Designing a nanobody against a NIPSNAP domain-containing protein

One arginine stands apart in this binding site. It sits in a short loop between a helix and a strand, while the rest of the site lies in the helices and strands themselves. The target is a NIPSNAP domain-containing protein from Candidatus Thorarchaeota, possibly a single domain of it, and the binder is a nanobody. All structures and binding effects here are computed, and only experiments could confirm them.

Target sequence: MAIYMLYRTKSKDEKSGELNELREEFEGIYKKYKVNIIGFWETADDPSEVYYISKYEDEADYKSTTDQLRSDERYAELTKKLEEVRLDFQAVKLTPLWIPE

Starting nanobody: QVQLQESGGGLVQAGGSLRLSCAASGRTFSNYYMGWFRQAPGKEREFVAAISSNGRRTYDADSVKGRFAISRDNAKNTVYLQMNSLKPEDTAVYYCAAVYPDQDPRSLDLVDYWGQGTQVTVSS

Co-folded model of the target and the binder:
């Protein structure tokens, strides 16, 4: 069964530029490991708050992909930088009830 | 891998205090959020508290807010839970947890490593 991860990151207003730069760096890593990113969004009129969704084919795909990401030295470095930028962070594992199309 | 060993559990009277410790081994402790969950008999394991990898941010469940305080000592690879004003409903097995910072430390489903648990019993 497909797994969707919903992530929310909130930074200080003055850190929104740094948050955006980190997002671009993470996009490169997600491309390297072929992570299925559904999209990145910012909260309307609030660039200090971003959401994104990743999709995995099943629980095993989710675990394998996250293990690969966490073994990447640049990913670990960027994650530490993100910790310093964010004021709040949430992650929710979702299973689909209905996916159109 | 990360190995987690809790200590400090025991029997305590209501209104009392207890300090739990969790020693980590096997890999870099400072890369992880550390936290505590608990499980009372017949209940699901629930989030208690978590602390960010650098120790600058803490998370507390509403049921323990103001009574429990989480801290960490990265030099000793140890996380602590100071439990004050204990109540009988705090009786549970307390589990140390490690969560990589790309995940929410408050979500049971997202914990990467668990300890074995330590029993805390609060008598009335």
């Amino acid at each position: 069964m497909a797994i969707y991860m919903l992530y929310r990151t909130k930074s200080k207003d003055e850190k929104s530029g740094e948050l955006n730069e980190l997002r671009e760096e993470f996009e490169g890593i997600y491309k390297k490991y072929k992570v299925n990113i559904i999209g990145f969004w910012e909260t309307a009129d609030d660039p200090s708050e971003v959401y994104y969704i990743s999709k995995y084919e099943d629980e095993a795909d989710y675990k394998s992909t996250t293990d690969q990401l966490r073994s990447d030295e640049r990913y670990a470095e960027l994650t530490k930088k993100l910790e310093e930028v964010r004021l709040d962070f949430q992650a929710v594992k979702l299973t689909p009830l209905w996916i159109p199309e | 891998q990360v190995q987690l060993q809790e200590s400090g559990g025991g029997l305590v009277q209501a209104g009392g205090s207890l300090r739990l410790s969790c020693a980590a081994s096997g890999r870099t402790f400072s890369n992880y959020y550390m936290g505590w969950f608990r499980q009372a008999p017949g209940k699901e394991r629930e989030f208690v508290a978590a602390i960010s990898s650098n120790g600058r941010r803490t998370y507390d469940a509403d049921s323990v807010k103001g009574r429990f305080a989480i801290s960490r000592d990265n030099a000793k690879n140890t996380v602590y839970l100071q439990m004050n004003s204990l109540k009988p409903e705090d009786t549970a097995v307390y589990y140390c947890a490690a969560v990589y910072p790309d995940q929410d430390p408050r979500s049971l489903d997202l914990v990467d490593y668990w300890g074995q648990g330590t029993q805390v019993t609060v008598s009335s």

Numbering runs sequentially along each chain and follows no antibody scheme. The loop arginine is target R86, which hydrogen bonds to binder Y33 in CDR1 and the backbone of P101 in CDR3. CDR2 meets the target's acidic E83 and E84. CDR3 spans both surfaces: its Y100, D102 and D112 face target R70 on the helical side, while D104, R106 and L110 lie along the strand from target F89 to K93.

The Y33S+D102S+R106A substitutions are predicted to reduce affinity sharply. In the starting design, binder Y33 rests on target E83 and bonds to R86, D102 pairs with R70 and bonds to Y75, and R106 bonds to the F89 backbone. The mutant cannot be placed reliably on the target. Shortening all these side chains probably removes too much support.

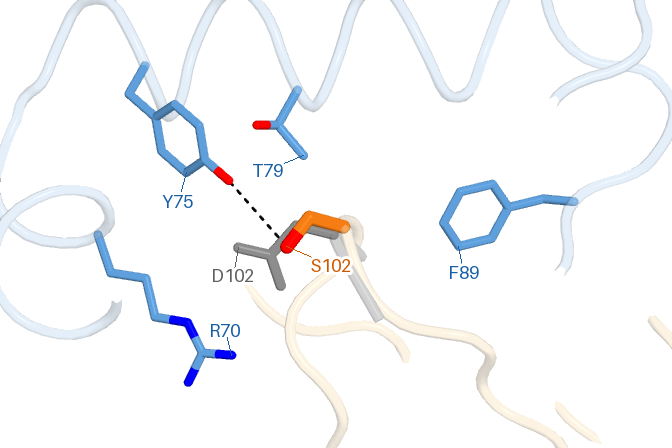
D102S with target R70, Y75, T79 and F89; in the close-ups the old side chain is gray, the new one orange and the target's residues blue. Throughout, dashed lines are the polar contacts of just the one model drawn; the text follows the consensus of the predictions, so the two can differ.

Against the target, the D102S+D104I+D112G variant is predicted to perform far worse than the starting design, and its position is also uncertain. Binder D102 and D112 both form salt bridges to target R70, while D104 lies against Q90 and A91. Leaving R70 without these acidic partners is a plausible cause, though D104I may contribute.

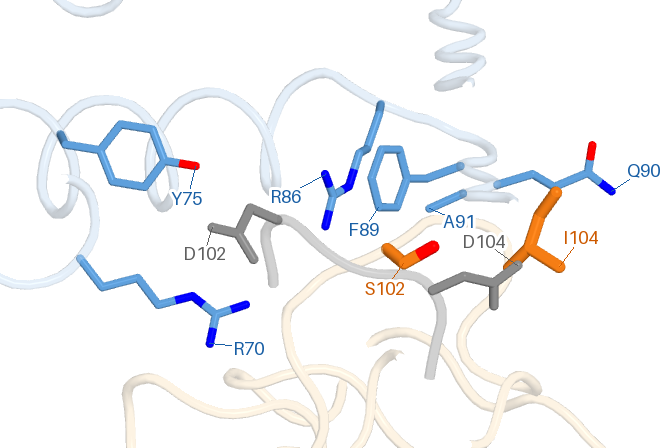
D102S+D104I laid onto the earlier design's pose, with target R70, Y75, F89, Q90 and A91.

Variant S107R brings a computed gain in affinity. In CDR3, the serine only grazes target A91, and the arginine only grazes A91 and V92. Next door, binder R106 gains a salt bridge to target D88, while Y100 loses its packing on Y75. The benefit may therefore be indirect, through a shift in the loop. This mutant becomes the best design so far.

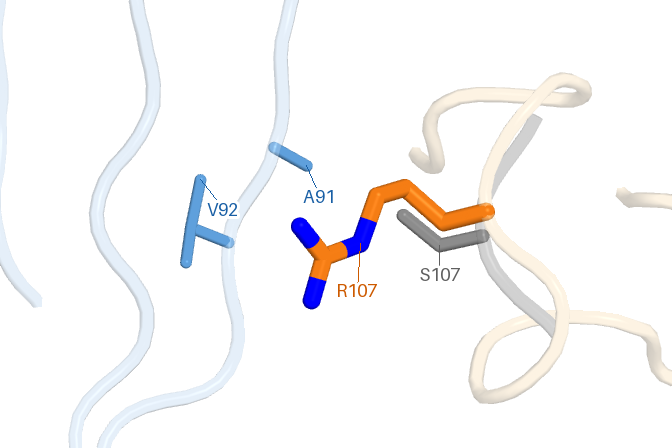
S107R with target A91 and V92.

The Y100N+L110I form of the binder is expected to grip the target far less tightly. Binder Y100 had lain against target R70, and L110 against M5, A91 and K93. No dependable bound arrangement emerges. Asparagine lacks a broad ring and isoleucine branches closer to the backbone, so either could spoil the fit.

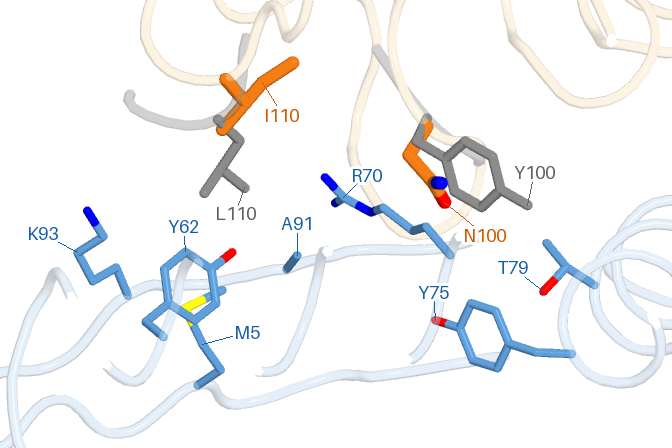
Y100N+L110I with target M5, R70, Y75, A91 and K93.

The L110M substitution reduces predicted affinity. Methionine keeps target A91 and reaches V92, but gives up the leucine's contacts with M5 and K93. Binder D104 also comes away from Q90 and A91, although Y100 regains Y75. Both side chains are hydrophobic, so leucine's shape seems to be what suits this patch.

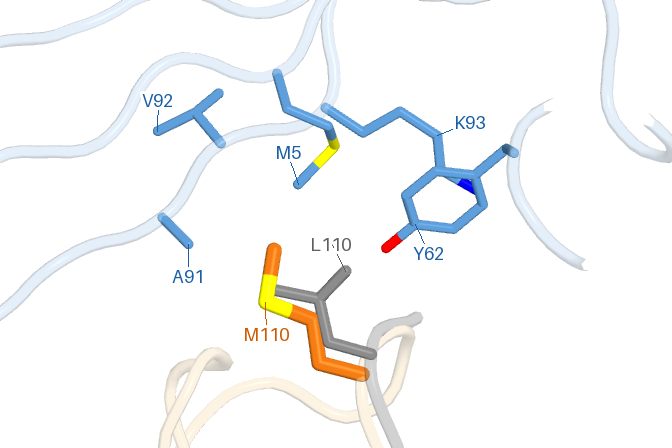
L110M with target M5, A91, V92 and K93.

The N54K+D104Y variant performs far worse in the model than the best design so far. Binder N54 in CDR2 had hydrogen bonded to target E84, and D104 had sat against Q90 and A91. Lysine near a glutamate looks reasonable, but tyrosine may be too bulky beside the strand. With no trustworthy placement, the cause stays open.

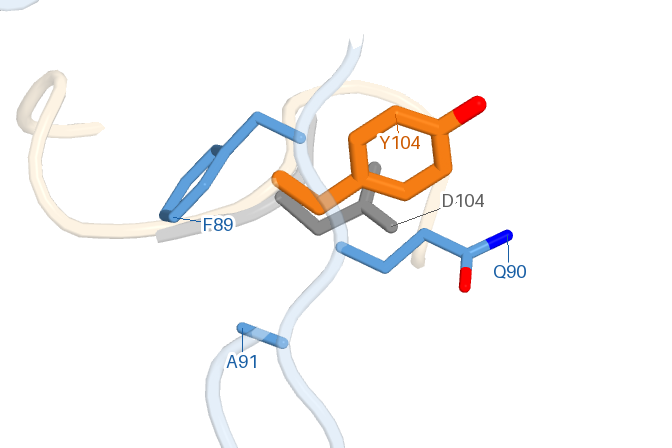
D104Y with target F89, Q90 and A91.

For variant Y33L+D102E+R107H, the prediction is a loss in affinity. Binder E102 keeps the aspartate's links to target R70 and Y75 and also reaches Y7, while Y59 and P105 settle on F89. However, L33 loses the tyrosine's bond to R86 and scarcely meets E83, and H107 only brushes A91. Preserving the salt bridge does not offset the other changes.

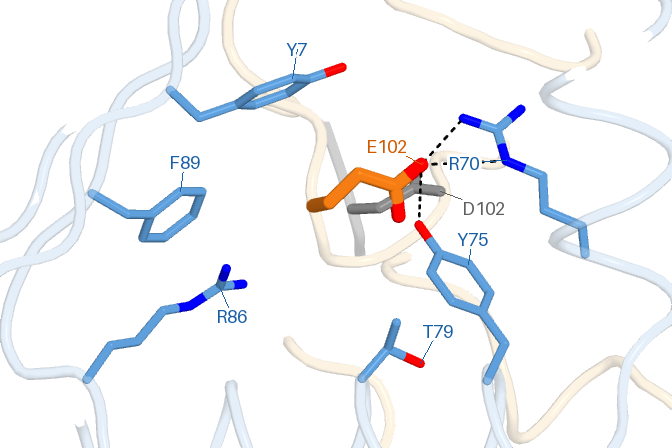
D102E with target Y7, R70 and Y75.

The Y33L+R57Y+Y100L form is modelled as holding the target much less tightly. Binder L33 still touches target E83 but cannot bond to R86, and L100 stays on R70. In CDR2, Y57 trades the arginine's bonds to the R86 and L87 backbone for bonds to E83 and R86. Binder Q103 loses its bond to target Y7. Replacing the native tyrosines may cost more than these new contacts return.

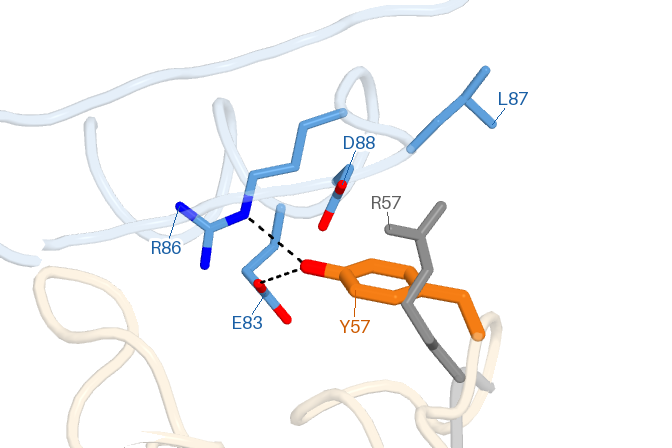
R57Y with target E83, R86, L87 and D88.

The S30D substitution is predicted to be roughly neutral for affinity. Neither residue at this CDR1 position keeps a lasting contact with the target, so the added charge has no evident partner. Binder R57 stops packing on target L87, with little apparent effect. The mutation is not kept.

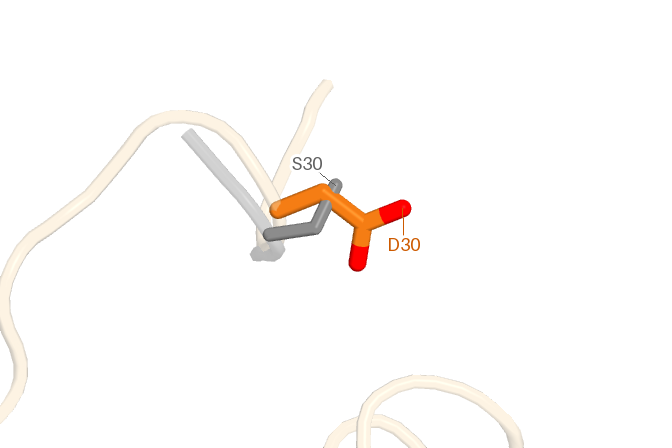
S30D, with no target residue close enough to be drawn.

Against the target, the P101L+Q103G+D109N variant is computed to perform far better than the best design so far. Binder L101 keeps the proline's backbone bond to target R86 and extends its packing from E83 to T79 and K80. G103 gives up the glutamine's bonds to Y7 and Y62, and position 109 remains only lightly in touch with K93. Binder N31 exchanges its bond to K80 for packing there and bonds to T79 and the A76 backbone, while Y33 leaves E83 and D104 leaves Q90.

Better coverage of the helix, helped by a more flexible loop, could explain the gain, but no mutation is tested alone. All three are carried forward alongside S107R.

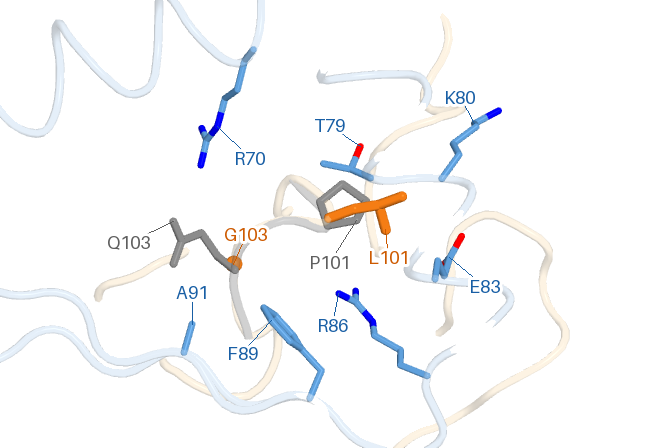
P101L+Q103G with target T79, K80, E83, R86, F89 and A91.

Variant D102M shows a modelled loss in affinity. Methionine exchanges the aspartate's links to target R70 and Y75 for packing on Y7, T79, L82 and F89. Binder N31 also loses T79, L101 loses K80, and R57 loses the R86 backbone. In this setting, the nonpolar contacts apparently do not repay what is given up.

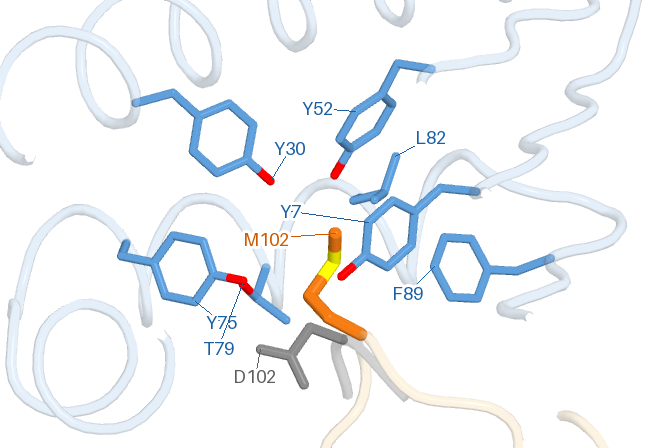
D102M with target Y7, Y75, T79, L82 and F89.

The S30D form of the updated binder is expected to grip about as tightly as before. Binder S30 now bonds to target K80 through its backbone, and aspartate replaces this with packing and a salt bridge, while R57 loses the R86 backbone. Surface charge pairs compete with water, which may be why this one adds little. Serine stays.

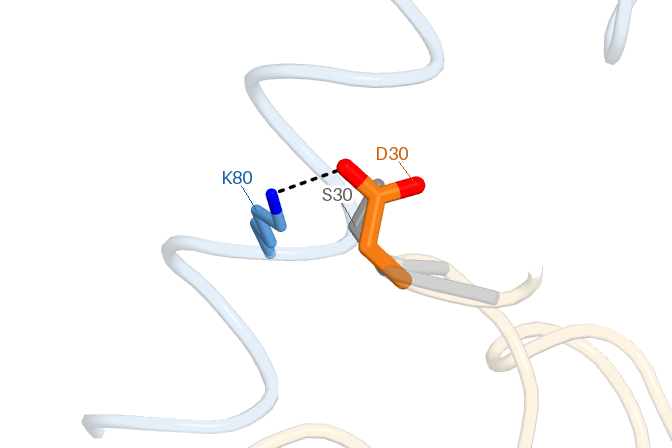
S30D with target K80.

The Y100I+R107G substitutions greatly reduce predicted affinity. In the best design so far, binder Y100 packs on target R70 and Y75, and R107 now bonds to the A91 backbone and rests on V92. The mutant has no convincing bound position, perhaps because CDR3 loses support on the helical and strand sides together.

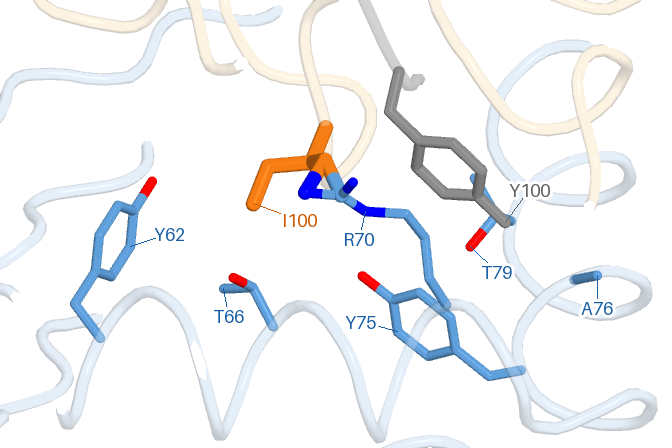
Y100I with target R70, Y75, A76 and T79.

The Y33H+R107N variant is predicted to perform worse than the best design so far. Binder H33 loses the tyrosine's bond to target R86, and N107 keeps the A91 backbone bond but no longer covers V92. Binder N31 loses its hold on A76 and T79. New bonds from binder S30 and N31 to K80, and from S52 to E83, seem insufficient to compensate.

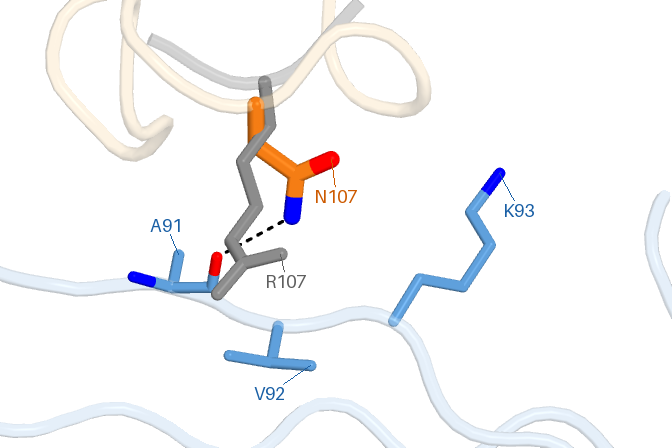
R107N with target A91, V92 and K93.

Variant R57V gives essentially no change in computed affinity. The arginine bonds to the backbone of target R86 and L87 and packs on L87, whereas valine makes no persistent contact. Those interactions therefore appear dispensable, however useful they look in a structure. R57 is retained.

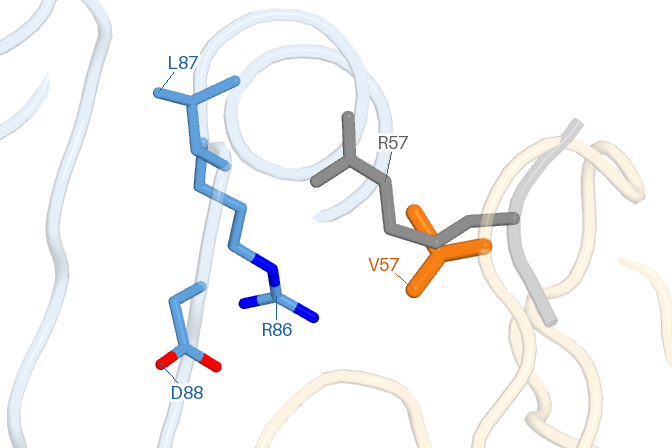
R57V with target R86, L87 and D88.

The Y33A+Y100L+R107K form is predicted to grip far less tightly. Binder A33 no longer reaches target R86, L100 keeps R70 but loses Y75, and K107 keeps the A91 backbone bond but loses V92. Binder N31 also loses its contacts with A76, T79 and K80. The interface thins in several places, so no single mutation can be blamed.

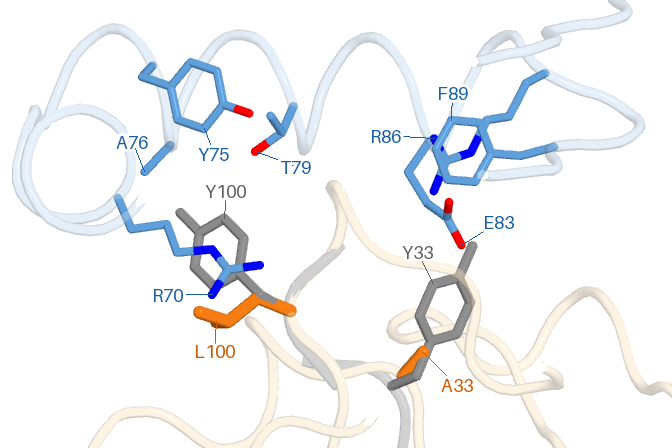
Y33A+Y100L with target R70, Y75, E83 and R86.

The D102W substitution lowers predicted affinity by a large margin. Tryptophan packs on target Y7, F26, Y52, Y75, L82 and F89 and hydrogen bonds to Y75 and T79. Yet the R70 salt bridge is gone, binder L101 leaves K80, and D104 leaves A91. The rigid ring may displace its neighbours, so extensive contact need not mean a good fit.

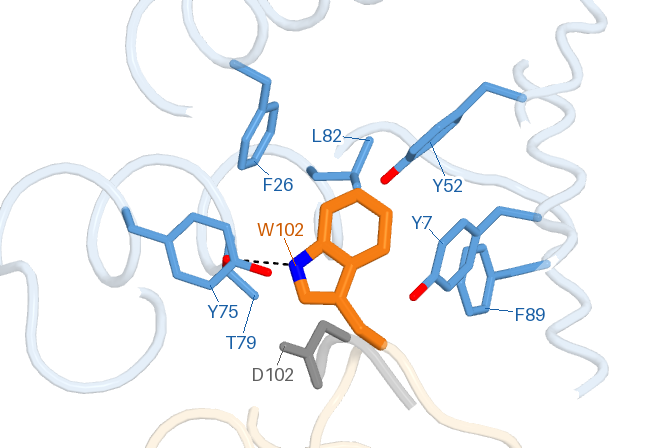
D102W with target Y7, F26, Y52, Y75, T79, L82 and F89.

In the model, the S52G+D104S variant performs on par with the best design so far. Binder position 52 in CDR2 only skims target E83 either way. S104 bonds to the A91 backbone in place of the aspartate's packing, while binder N54 and R106 lose their bonds to E84 and F89. The changes may cancel, and neither mutation is kept.

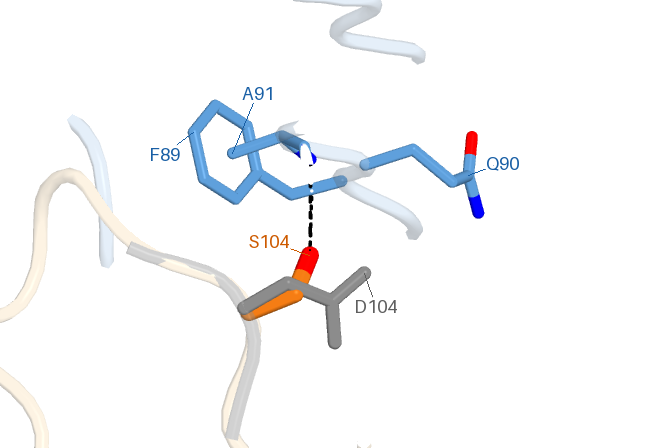
D104S with target F89, Q90 and A91.

Variant Y33F+D102M yields a predicted gain in affinity. Without its hydroxyl, binder F33 drops the bond to target R86 and packs on F89, as Y59 and D104 now do too. M102 gives up the R70 salt bridge and nestles among F26, Y75, T79 and L82. Binder S52 gains a bond to E83, while N31 loses T79 and L101 loses K80.

D102M alone fared worse in the same background, so Y33F makes the difference, perhaps by covering F89 while methionine settles toward F26. Y33F is not tested alone, so whether it needs the methionine is unknown. Both mutations are kept.

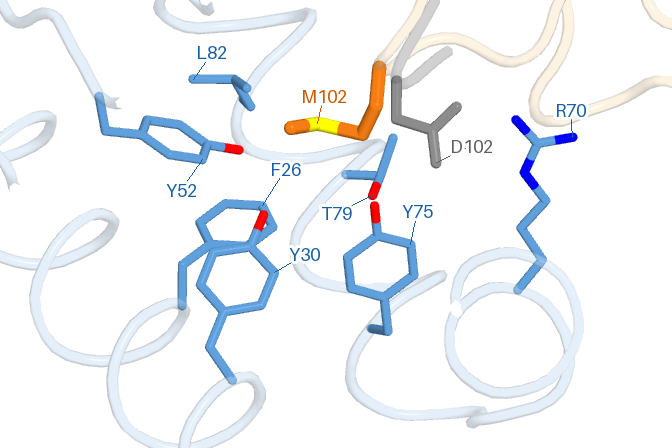
D102M with target F26, R70, Y75, T79 and L82.

The best design overall is Y33F+P101L+D102M+Q103G+S107R+D109N. It is predicted to bind far better than the starting nanobody, and its interface is modelled with confidence.

Final sequence: QVQLQESGGGLVQAGGSLRLSCAASGRTFSNYFMGWFRQAPGKEREFVAAISSNGRRTYDADSVKGRFAISRDNAKNTVYLQMNSLKPEDTAVYYCAAVYLMGDPRRLNLVDYWGQGTQVTVSS

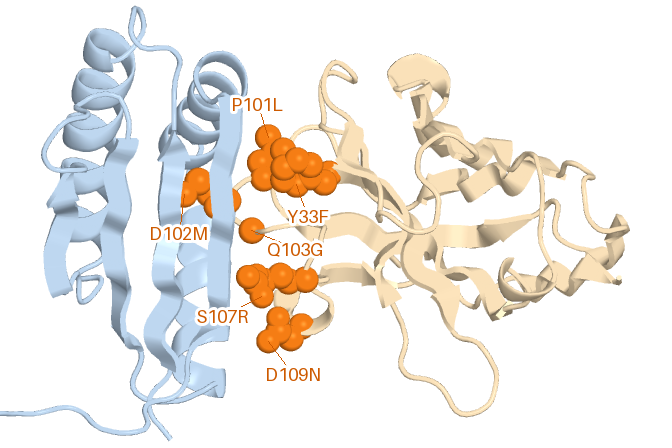
The final complex, with the target pale blue, the binder pale orange and side chains that differ from the start as orange spheres.

The predictions favor nonpolar coverage of this target, bordered by polar contacts. On the helical side, that means leucine at binder position 101 against T79 and E83, with its backbone bonded to R86. Position 102 suits aspartate paired with target R70, or methionine near F26 and L82 when phenylalanine at 33 covers F89. Binder Y100 and D112 continue to hold R70, and CDR2 supplies polar partners for E83 and E84. Along the strand, the predictions favor arginine at binder position 107, leucine at 110 and a small side chain at 104.

They argue against tryptophan at 102 and methionine at 110. Every mutant that replaces binder Y100, or puts a residue other than phenylalanine in place of Y33, also fares worse, though always with other mutations present. An acid at 30 and the arginine's contacts at 57 are predicted to matter little.